The starting design was a 74-residue helical minibinder set against a BACON domain-containing protein from unclassified Flavobacteriales. Every structure and every effect on binding described here was computed, and none was measured.

Target sequence: MADTFHMVNADITTSDPTVLTAGSGETLVVVGCQVSNMHASTACWLTATVYQSGGGTNAILCKEVSIPINDAFNPIQGKLVLETGDYIKMDAQANSSLEATISYLKQT

Starting binder sequence: SDYSQLKNSEDIMNFASNPDISLEDHRQALKLLQQWLKENPDASYKTLRRTRAFIKNLQNLLAFAEEMEKRRSQ

Predicted complex (target, then binder):
Amino acid sequence: MADTFHMVNADITTSDPTVLTAGSGETLVVVGCQVSNMHASTACWLTATVYQSGGGTNAILCKEVSIPINDAFNPIQGKLVLETGDYIKMDAQANSSLEATISYLKQT
Amino acid sequence: SDYSQLKNSEDIMNFASNPDISLEDHRQALKLLQQWLKENPDASYKTLRRTRAFIKNLQNLLAFAEEMEKRRSQ
């Protein structure tokens, strides 16, 4: 069993990108998440969703939550556990606005 | 680890995002980012915002890691 600690930055686009995936034999514990609006003048909404690999129920973390300029939002309240194959997607109202910083523990 | 190639906040954040670095490397990255902010108050808006967000989340990660180490020693 190994515990490792990780940081990742991601651009969030209108293509609903996957921002984090638990690989084979991995459990990820997301301990921090900040989605920042980097645009100078325009608010931008965020939709964030957790998907389970077995085709089961997805969980909407937030749906079209508007993030003002000069502001940020954490769609993850507390800690979020991803088991093998689970993933998070984030969808933005517009390109070139939202960026995510995510911190997590990886257990293998 | 060799930190001499970490010339700006983007280099430091990329280093700290490497999956193979140690917890001590994360601590050093935090120190370097905080120092970079002090030395570069006139950097671009996006760079400053990105760096501050990364620092906040890195601090949270390190606090969590330290709590885990403390529980293992009990």
């Amino acid at each position: 069993m190994a515990d490792t600690f990780h940081m990742v930055n991601a651009d969030i686009t209108t293509s609903d990108p996957t921002v984090l995936t638990a690989g084979s034999g991995e459990t990820l514990v997301v301990v921090g998440c900040q989605v920042s609006n980097m645009h100078a003048s325009t608010a931008c909404w965020l939709t964030a969703t957790v998907y389970q690999s077995g085709g089961g129920t997805n969980a909407i973390l937030c749906k079209e939550v508007s993030i003002p300029i000069n502001d940020a939002f954490n769609p993850i309240q507390g800690k979020l556990v991803l088991e093998t194959g689970d993933y998070i997607k984030m969808d933005a109202q517009a390109n070139s606005s939202l960026e995510a910083t995510i911190s997590y523990l990886k257990q293998t | 680890s060799d930190y001499s190639q970490l010339k700006n906040s983007e280099d430091i954040m990329n280093f700290a995002s490497n999956p193979d670095i140690s917890l001590e490397d994360h601590r050093q990255a935090l120190k370097l980012l905080q120092q970079w902010l002090k030395e570069n108050p006139d950097a671009s808006y996006k760079t400053l915002r990105r760096t501050r967000a990364f620092i906040k989340n890195l601090q949270n990660l390190l606090a969590f890691a330290e709590e885990m180490e403390k529980r293992r020693s009990q």

The binder's third helix lay across the target's strands. At one end, its Tyr45, Lys46 and Arg49 met the target loops carrying Met38 and Asn70, and its Arg50 formed a salt bridge with the target's Glu99. In the middle, its Phe54, Asn57 and Leu58 covered the target surface around Met7, Gly32 and Thr101. Farther along, its Leu61, Phe64, Ala65 and Met68 gathered around the target's Phe5, and its Arg72 paired with the target's Asp3. From the other helices, Ser17, Leu23 and His26 reached the target strand bearing Phe5 and Met7.

The first design combined Leu61Phe and Phe64Tyr. Leu61 had rested on the target's Phe5, Met7 and Ser103, and Phe64 on its Phe5, Val31, Lys79 and Leu105. After these replacements, predicted affinity was much lower. No reliable binding pose emerged. Extra bulk may have crowded the area around Phe5, though this design could not separate the two changes.

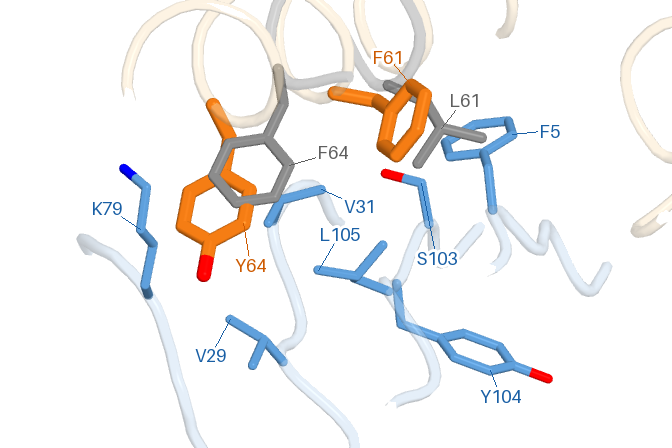
Leu61Phe and Phe64Tyr near the target's Phe5, Val31 and Leu105, with old side chains in gray, new ones in orange and target residues in blue. Dashes in these pictures mark polar contacts in a single prediction; a bond that most other predictions lack is treated as absent in the text.

Ser17Val and His26Thr altered residues that had hydrogen-bonded to the target backbone at Met7 and Phe5, respectively. In the prediction, the pair seemed to hurt binding badly. The binder could not be placed with confidence. Valine lacks serine's hydroxyl and threonine has less reach than histidine, so either might have loosened the hold on this strand.

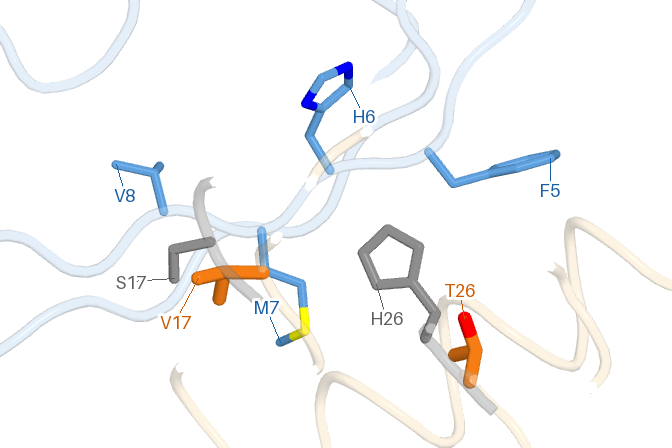
Ser17Val and His26Thr beside the target strand from Phe5 to Val8.

Next came Lys46Trp and Arg49Asn. Both original residues had leaned on the target's Met38, and Arg49 had also touched Asn70 and hydrogen-bonded to the backbone of Asn37 and Asp71. Modeling suggested that the binder lost a great deal of affinity. Both new side chains still met Met38, but position 49 gave up its other contacts. A bulky indole or a short polar amide may have been a poor neighbor for that methionine.

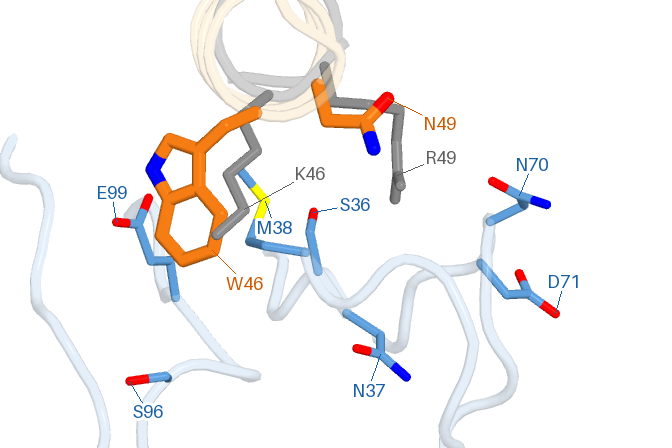
Arg49Asn and Lys46Trp near the target's Asn37, Met38, Asn70 and Asp71.

Ser17Ala and Leu58Glu both concerned the target's Met7, whose backbone Ser17 had bonded to and against which Leu58 had packed. Predicted engagement of the target waned sharply. The model found no dependable pose. Removing the hydroxyl, placing a charge against a nonpolar side chain, or both could account for this.

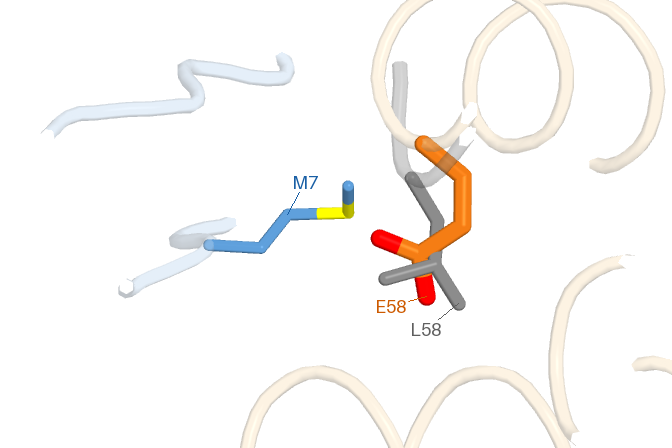
Leu58Glu next to the target's Met7.

Arg49Ile was paired with Asn60Asp. Arg49 had contacted the target's Asn37, Met38, Asn70 and Asp71, while Asn60 had no consistent partner. The computed verdict on binding was favorable, and this design became the current lead. Ile49 kept only the Met38 contact, Asp60 lay against the target's Gly32, and the binder's Tyr45 gained the target's His39 and Ala40. The arginine's hydrogen bonds were evidently dispensable. A compact hydrophobe may have suited Met38 and let Tyr45 settle, although Asp60 could share the credit.

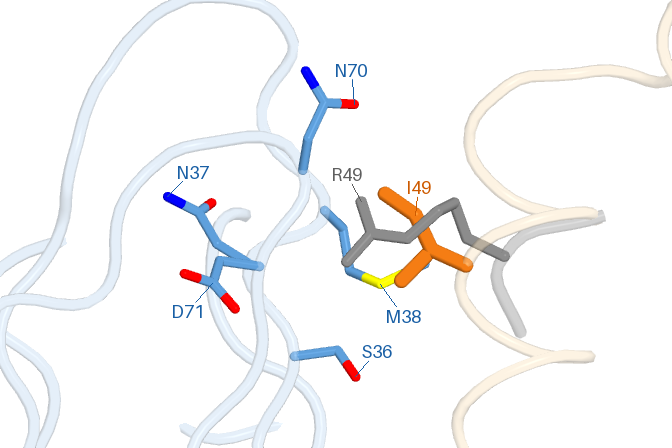
Arg49Ile among the target's Ser36, Asn37, Met38, Asn70 and Asp71.

Leu61Phe was then made alone on the current lead, where the leucine touched the target's Phe5, Met7 and Ser103. After this replacement, modeled affinity was lower. The ring kept Phe5 but traded Met7 and Ser103 for Val31 and Leu105. The binder's Phe64 and Ala65 came off Phe5, and its Arg72 lost the salt bridge to the target's Asp3, suggesting that the larger residue displaced this end of the helix.

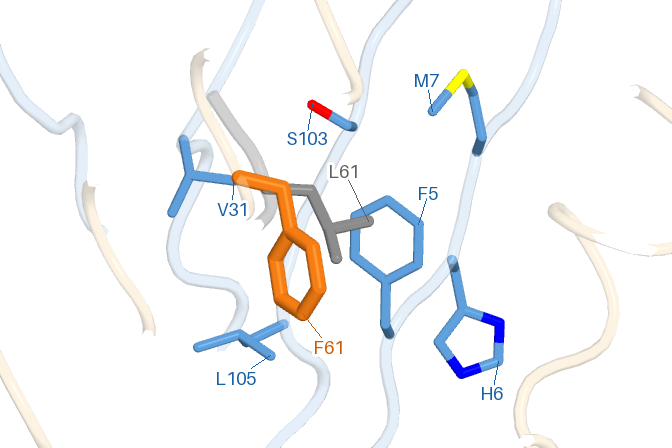
Leu61Phe amid the target's Phe5, Met7, Val31, Ser103 and Leu105.

Asp42Gly changed a binder loop residue with no lasting target contact. It seemed not to matter for predicted binding. Glycine made no steady contact either, as might be expected away from the interface, and it was not adopted.

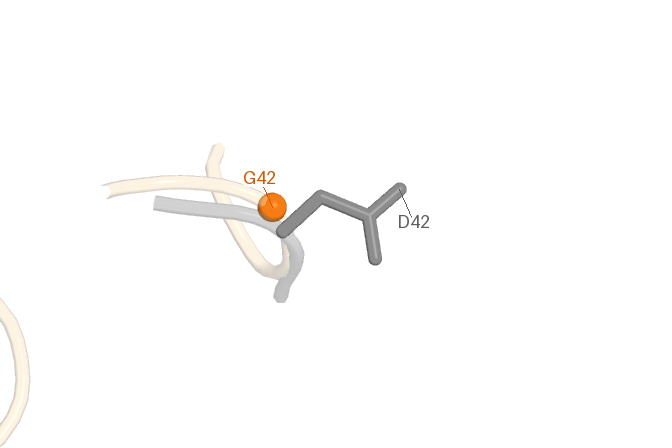
Asp42Gly, with no target residue near enough to be drawn.

Pro19Lys and Lys46Ile replaced a loop proline resting on the target's His6 and the lysine resting on its Met38. Modeling suggested that the binder lost affinity. Lys19 only grazed His6, while Ile46 stayed on Met38. The binder's Leu23 and His26 gained contact with the target's Phe5, but its Tyr45 lost a bond to the Asn70 backbone. Giving up the rigid proline may have unsettled the loop, though Ile46 could equally have contributed.

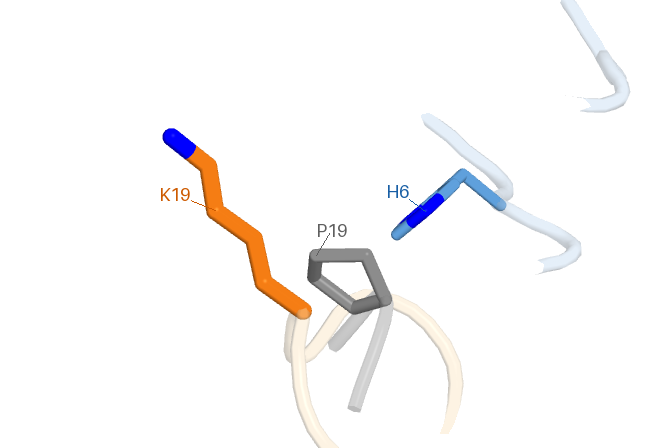
Pro19Lys beside the target's His6, with the old binder laid onto the new pose.

Pro19Ala and Leu61Lys removed the same proline from the target's His6, along with the leucine lying on its Phe5, Met7 and Ser103. Modeled engagement of the target fell steeply. Ala19 merely brushed Phe5 and His6, and Lys61 lay against Phe5, Val31 and Ser103. Burying a charge in this largely nonpolar patch was a plausible cost, possibly compounded by the missing proline.

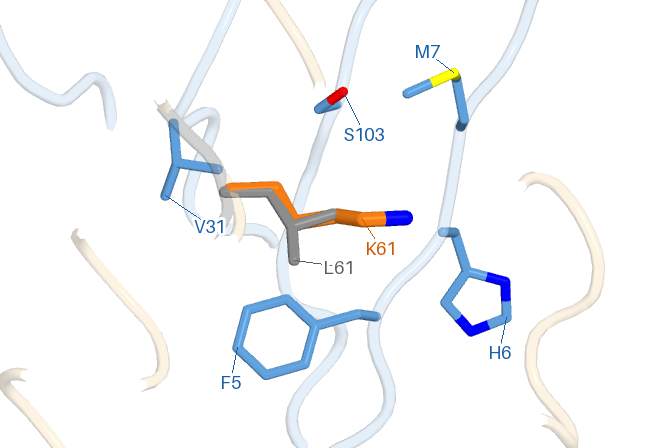
Leu61Lys among the target's Phe5, Met7, Val31 and Ser103.

Ala53Ser and Asn57His were made together. Ala53 had skimmed the target's Gln34, Ser36 and Thr101. In the current lead, Asn57 packed against the target's Met7, Gly32, Thr101 and Ser103, hydrogen-bonding to the latter two. The predicted verdict was strongly unfavorable. No convincing pose was obtained. The helix ran close to the strands here, so an imidazole may not have fitted, but the serine's part remained unknown.

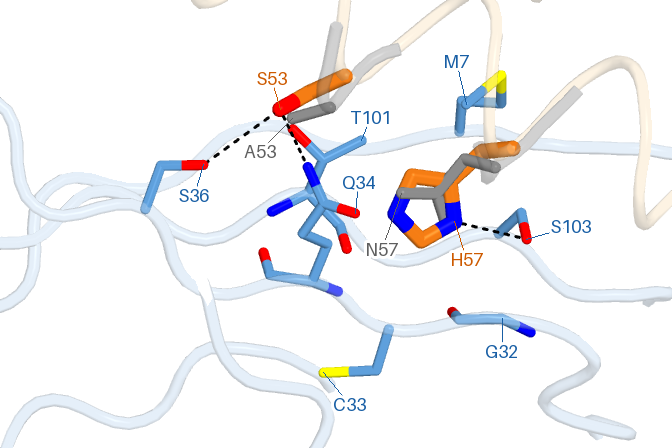
Asn57His and Ala53Ser facing the target's Gly32, Gln34, Ser36, Thr101 and Ser103.

Phe54Trp enlarged a ring that, in the current lead, packed only on the target's Met7. After this replacement, predicted affinity was higher, and the design became the current lead. Trp54 spanned the target's Met7, Asn9 and Thr101 and hydrogen-bonded to Asn9, while the binder's Tyr45 and Ile49 added contacts around the target's Met38 and Asn70. Broader coverage of the strands probably helped, and the importance of the hydrogen bond was less clear.

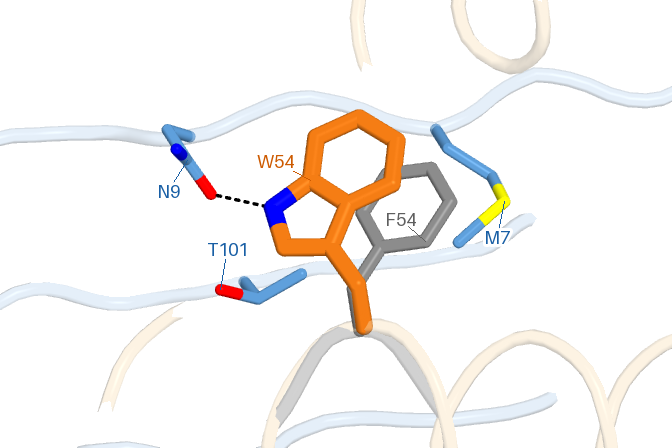
Phe54Trp over the target's Met7, Asn9 and Thr101.

His26Leu and Asn57Val followed. His26 was by then only glancing off the target's Phe5 and Met7, while Asn57 packed on its Gly32 and hydrogen-bonded to Thr101 and Ser103. The pair seemed to help binding in the model, and both were carried into the current lead. Leu26 packed on Phe5. Val57 nestled among the target's Met7, Gly32, Cys33, Gln34, Thr101, Ile102 and Ser103, with a backbone hydrogen bond to Ser103. Close nonpolar packing apparently outweighed the asparagine's polar bonds, though neither replacement was tested alone.

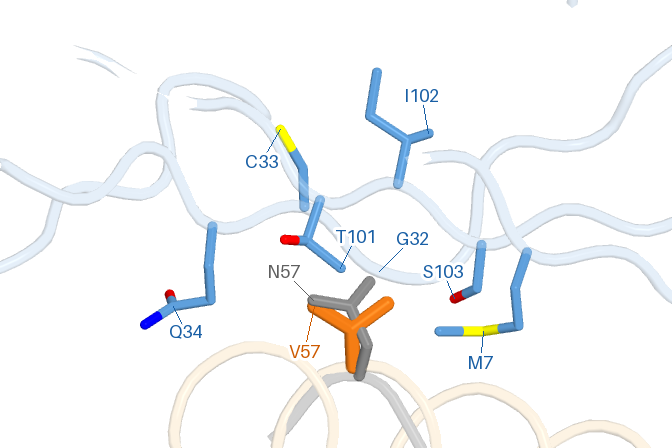
Asn57Val against the target's Met7, Gly32 to Gln34 and Thr101 to Ser103.

Tyr45Phe and Phe64Tyr removed one hydroxyl and added another. Tyr45 had packed on the target's Met38, His39, Ala40 and Asn70, hydrogen-bonding to His39 and Asn70, and Phe64 had covered its Val31, Lys79 and Leu105. Modeling suggested that the binder retained its affinity, and the current lead stood. Phe45 kept only Ala40 and Asn70, while Tyr64 kept the same partners. Unless opposing effects canceled, the rings mattered more than the hydroxyls, which also pointed to Phe61 as the likelier problem in the first design.

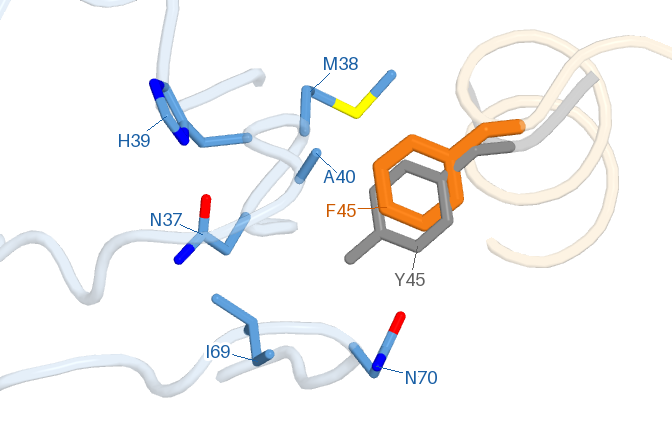
Tyr45Phe by the target's Met38, His39, Ala40 and Asn70.

Asp60Met replaced a residue in only faint contact with the target's Val31 and Gly32. Predicted engagement persisted essentially unchanged, so aspartate stayed. Methionine packed on both residues, but the position may have been too peripheral for that to count.

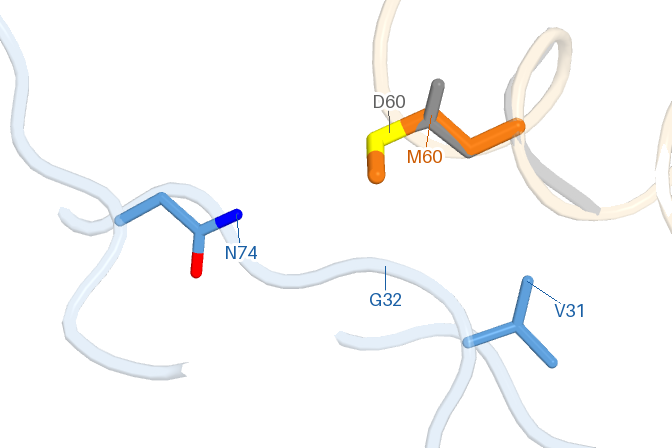
Asp60Met near the target's Val31, Gly32 and Asn74.

Val57Ile lengthened the side chain seated between the target's Met7, Gly32 to Gln34 and Thr101 to Ser103. The computed verdict was neutral, and valine was kept. Isoleucine had all the same partners, with some contacts gained and others lost elsewhere along the helix. The site seemed to accept either beta-branched hydrophobe.

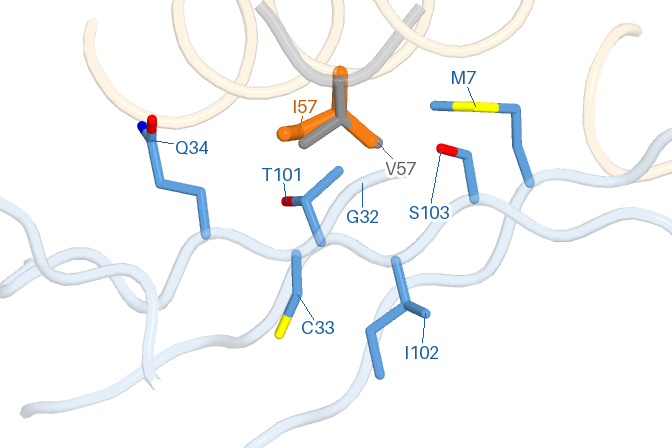
Val57Ile against the target's Met7, Gly32 to Gln34 and Thr101 to Ser103.

Ala16Phe and Arg72Ile changed an alanine that hardly reached the target's Met7 and the arginine paired with its Asp3. After these replacements, predicted affinity was far lower. Phe16 scarcely touched the target's Phe5, Ile72 had no steady partner, and the binder's Leu23 came off Phe5. The lost salt bridge may have been responsible, or the large ring may have disturbed the packing of the binder's helices.

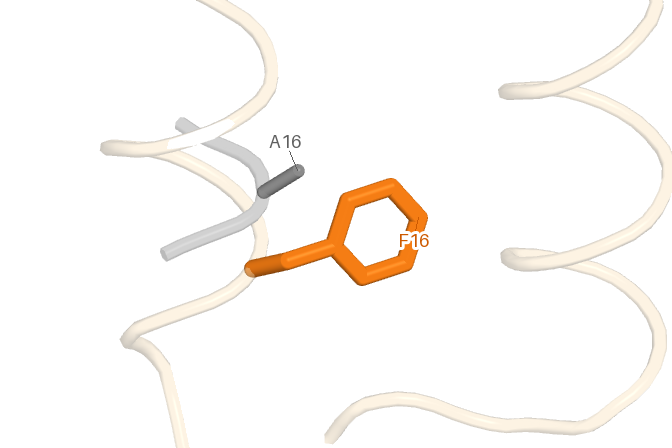
Ala16Phe, with no target residue within drawing range.

Trp54Phe was combined with Met68Ile. Trp54 had covered the target's Met7, Asn9 and Thr101, bonding to Asn9, and Met68 had packed on its Phe5 and Leu105. The pair seemed to make little difference to modeled binding and was not kept. Ile68 just brushed Leu105, and Phe54 lacked the hydrogen bond. However, the ring now reached Asn9 and Thr101, which it had not done just before tryptophan was introduced, perhaps explaining why the reversal was tolerated.

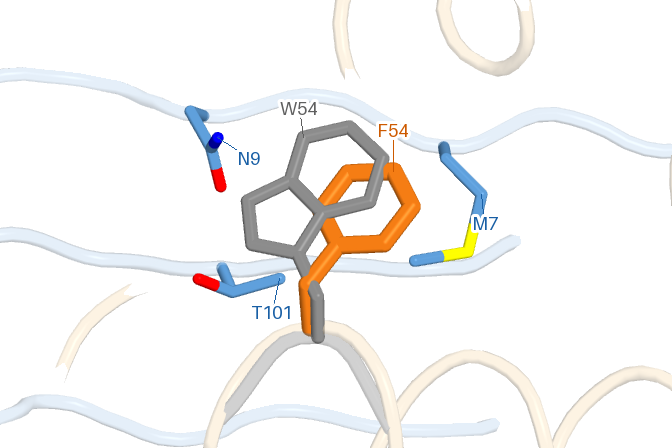
Trp54Phe over the target's Met7, Asn9 and Thr101.

Arg50Lys altered the residue that packed on the target's Met38 and Glu99 and formed a salt bridge with the latter. Modeling suggested that affinity was preserved, and arginine remained. Lysine lost the packing but kept the salt bridge, so a positive charge appeared to be enough.

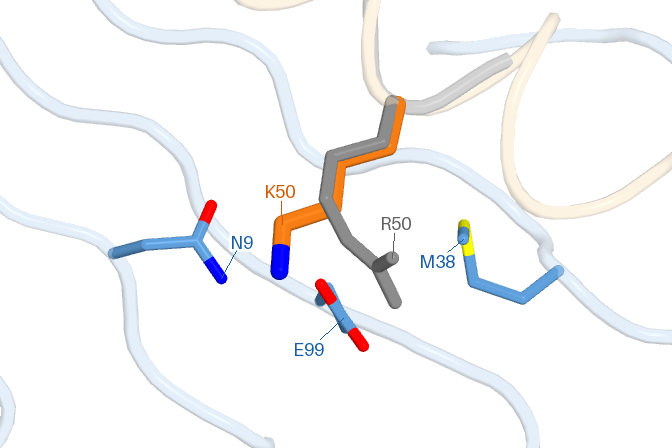
Arg50Lys near the target's Asn9, Met38 and Glu99.

Trp54Tyr exchanged the indole that lay on the target's Met7, Asn9 and Thr101 and bonded to Asn9. Predicted engagement held at about the same level, leaving the current lead in place. Tyrosine covered the same residues without the hydrogen bond, supporting the inference that aromatic coverage was what counted.

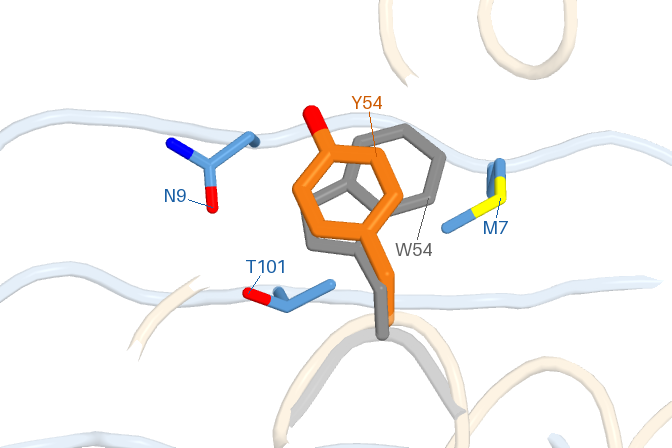
Trp54Tyr over the target's Met7, Asn9 and Thr101.

The best design overall carried His26Leu, Arg49Ile, Phe54Trp, Asn57Val and Asn60Asp. It was predicted to bind far better than the starting design, with a confidently modeled interface.

Final binder sequence: SDYSQLKNSEDIMNFASNPDISLEDLRQALKLLQQWLKENPDASYKTLIRTRAWIKVLQDLLAFAEEMEKRRSQ

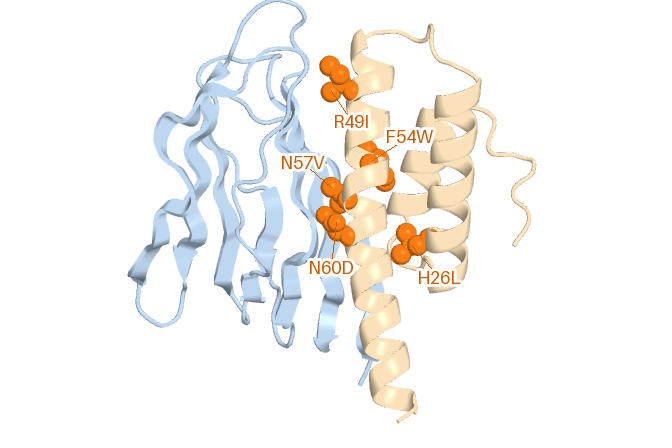
The whole final complex, with the target in pale blue, the binder in pale orange and side chains that differ from the start as orange spheres.

Taken together, the predictions favored a helix that laid well-fitted nonpolar side chains across the target's strands. At the center, they favored valine or isoleucine at binder position 57, over the target's Gly32 and Thr101 to Ser103, and an aromatic ring at 54, over Met7, Asn9 and Thr101, with tryptophan giving the only gain traced to a single replacement. The target's Phe5 and its surroundings were well served by leucines at binder positions 26 and 61 and phenylalanine or tyrosine at 64. At the other end, the target's Met38 and Asn70 loops suited isoleucine at 49 and an aromatic ring at 45. Arginine or lysine at 50 paired with the target's Glu99, and Arg72 with its Asp3. Binder positions 42 and 60 tolerated the changes tried.

The clearest thing to avoid was phenylalanine at 61. Lysine at 61, glutamate at 58, histidine at 57, asparagine at 49 and phenylalanine at 16 also accompanied large predicted losses, though always alongside another replacement. With the same caveat, the predictions favored leaving the binder's Ser17, Pro19, Lys46, Ala53 and Arg72 as they were.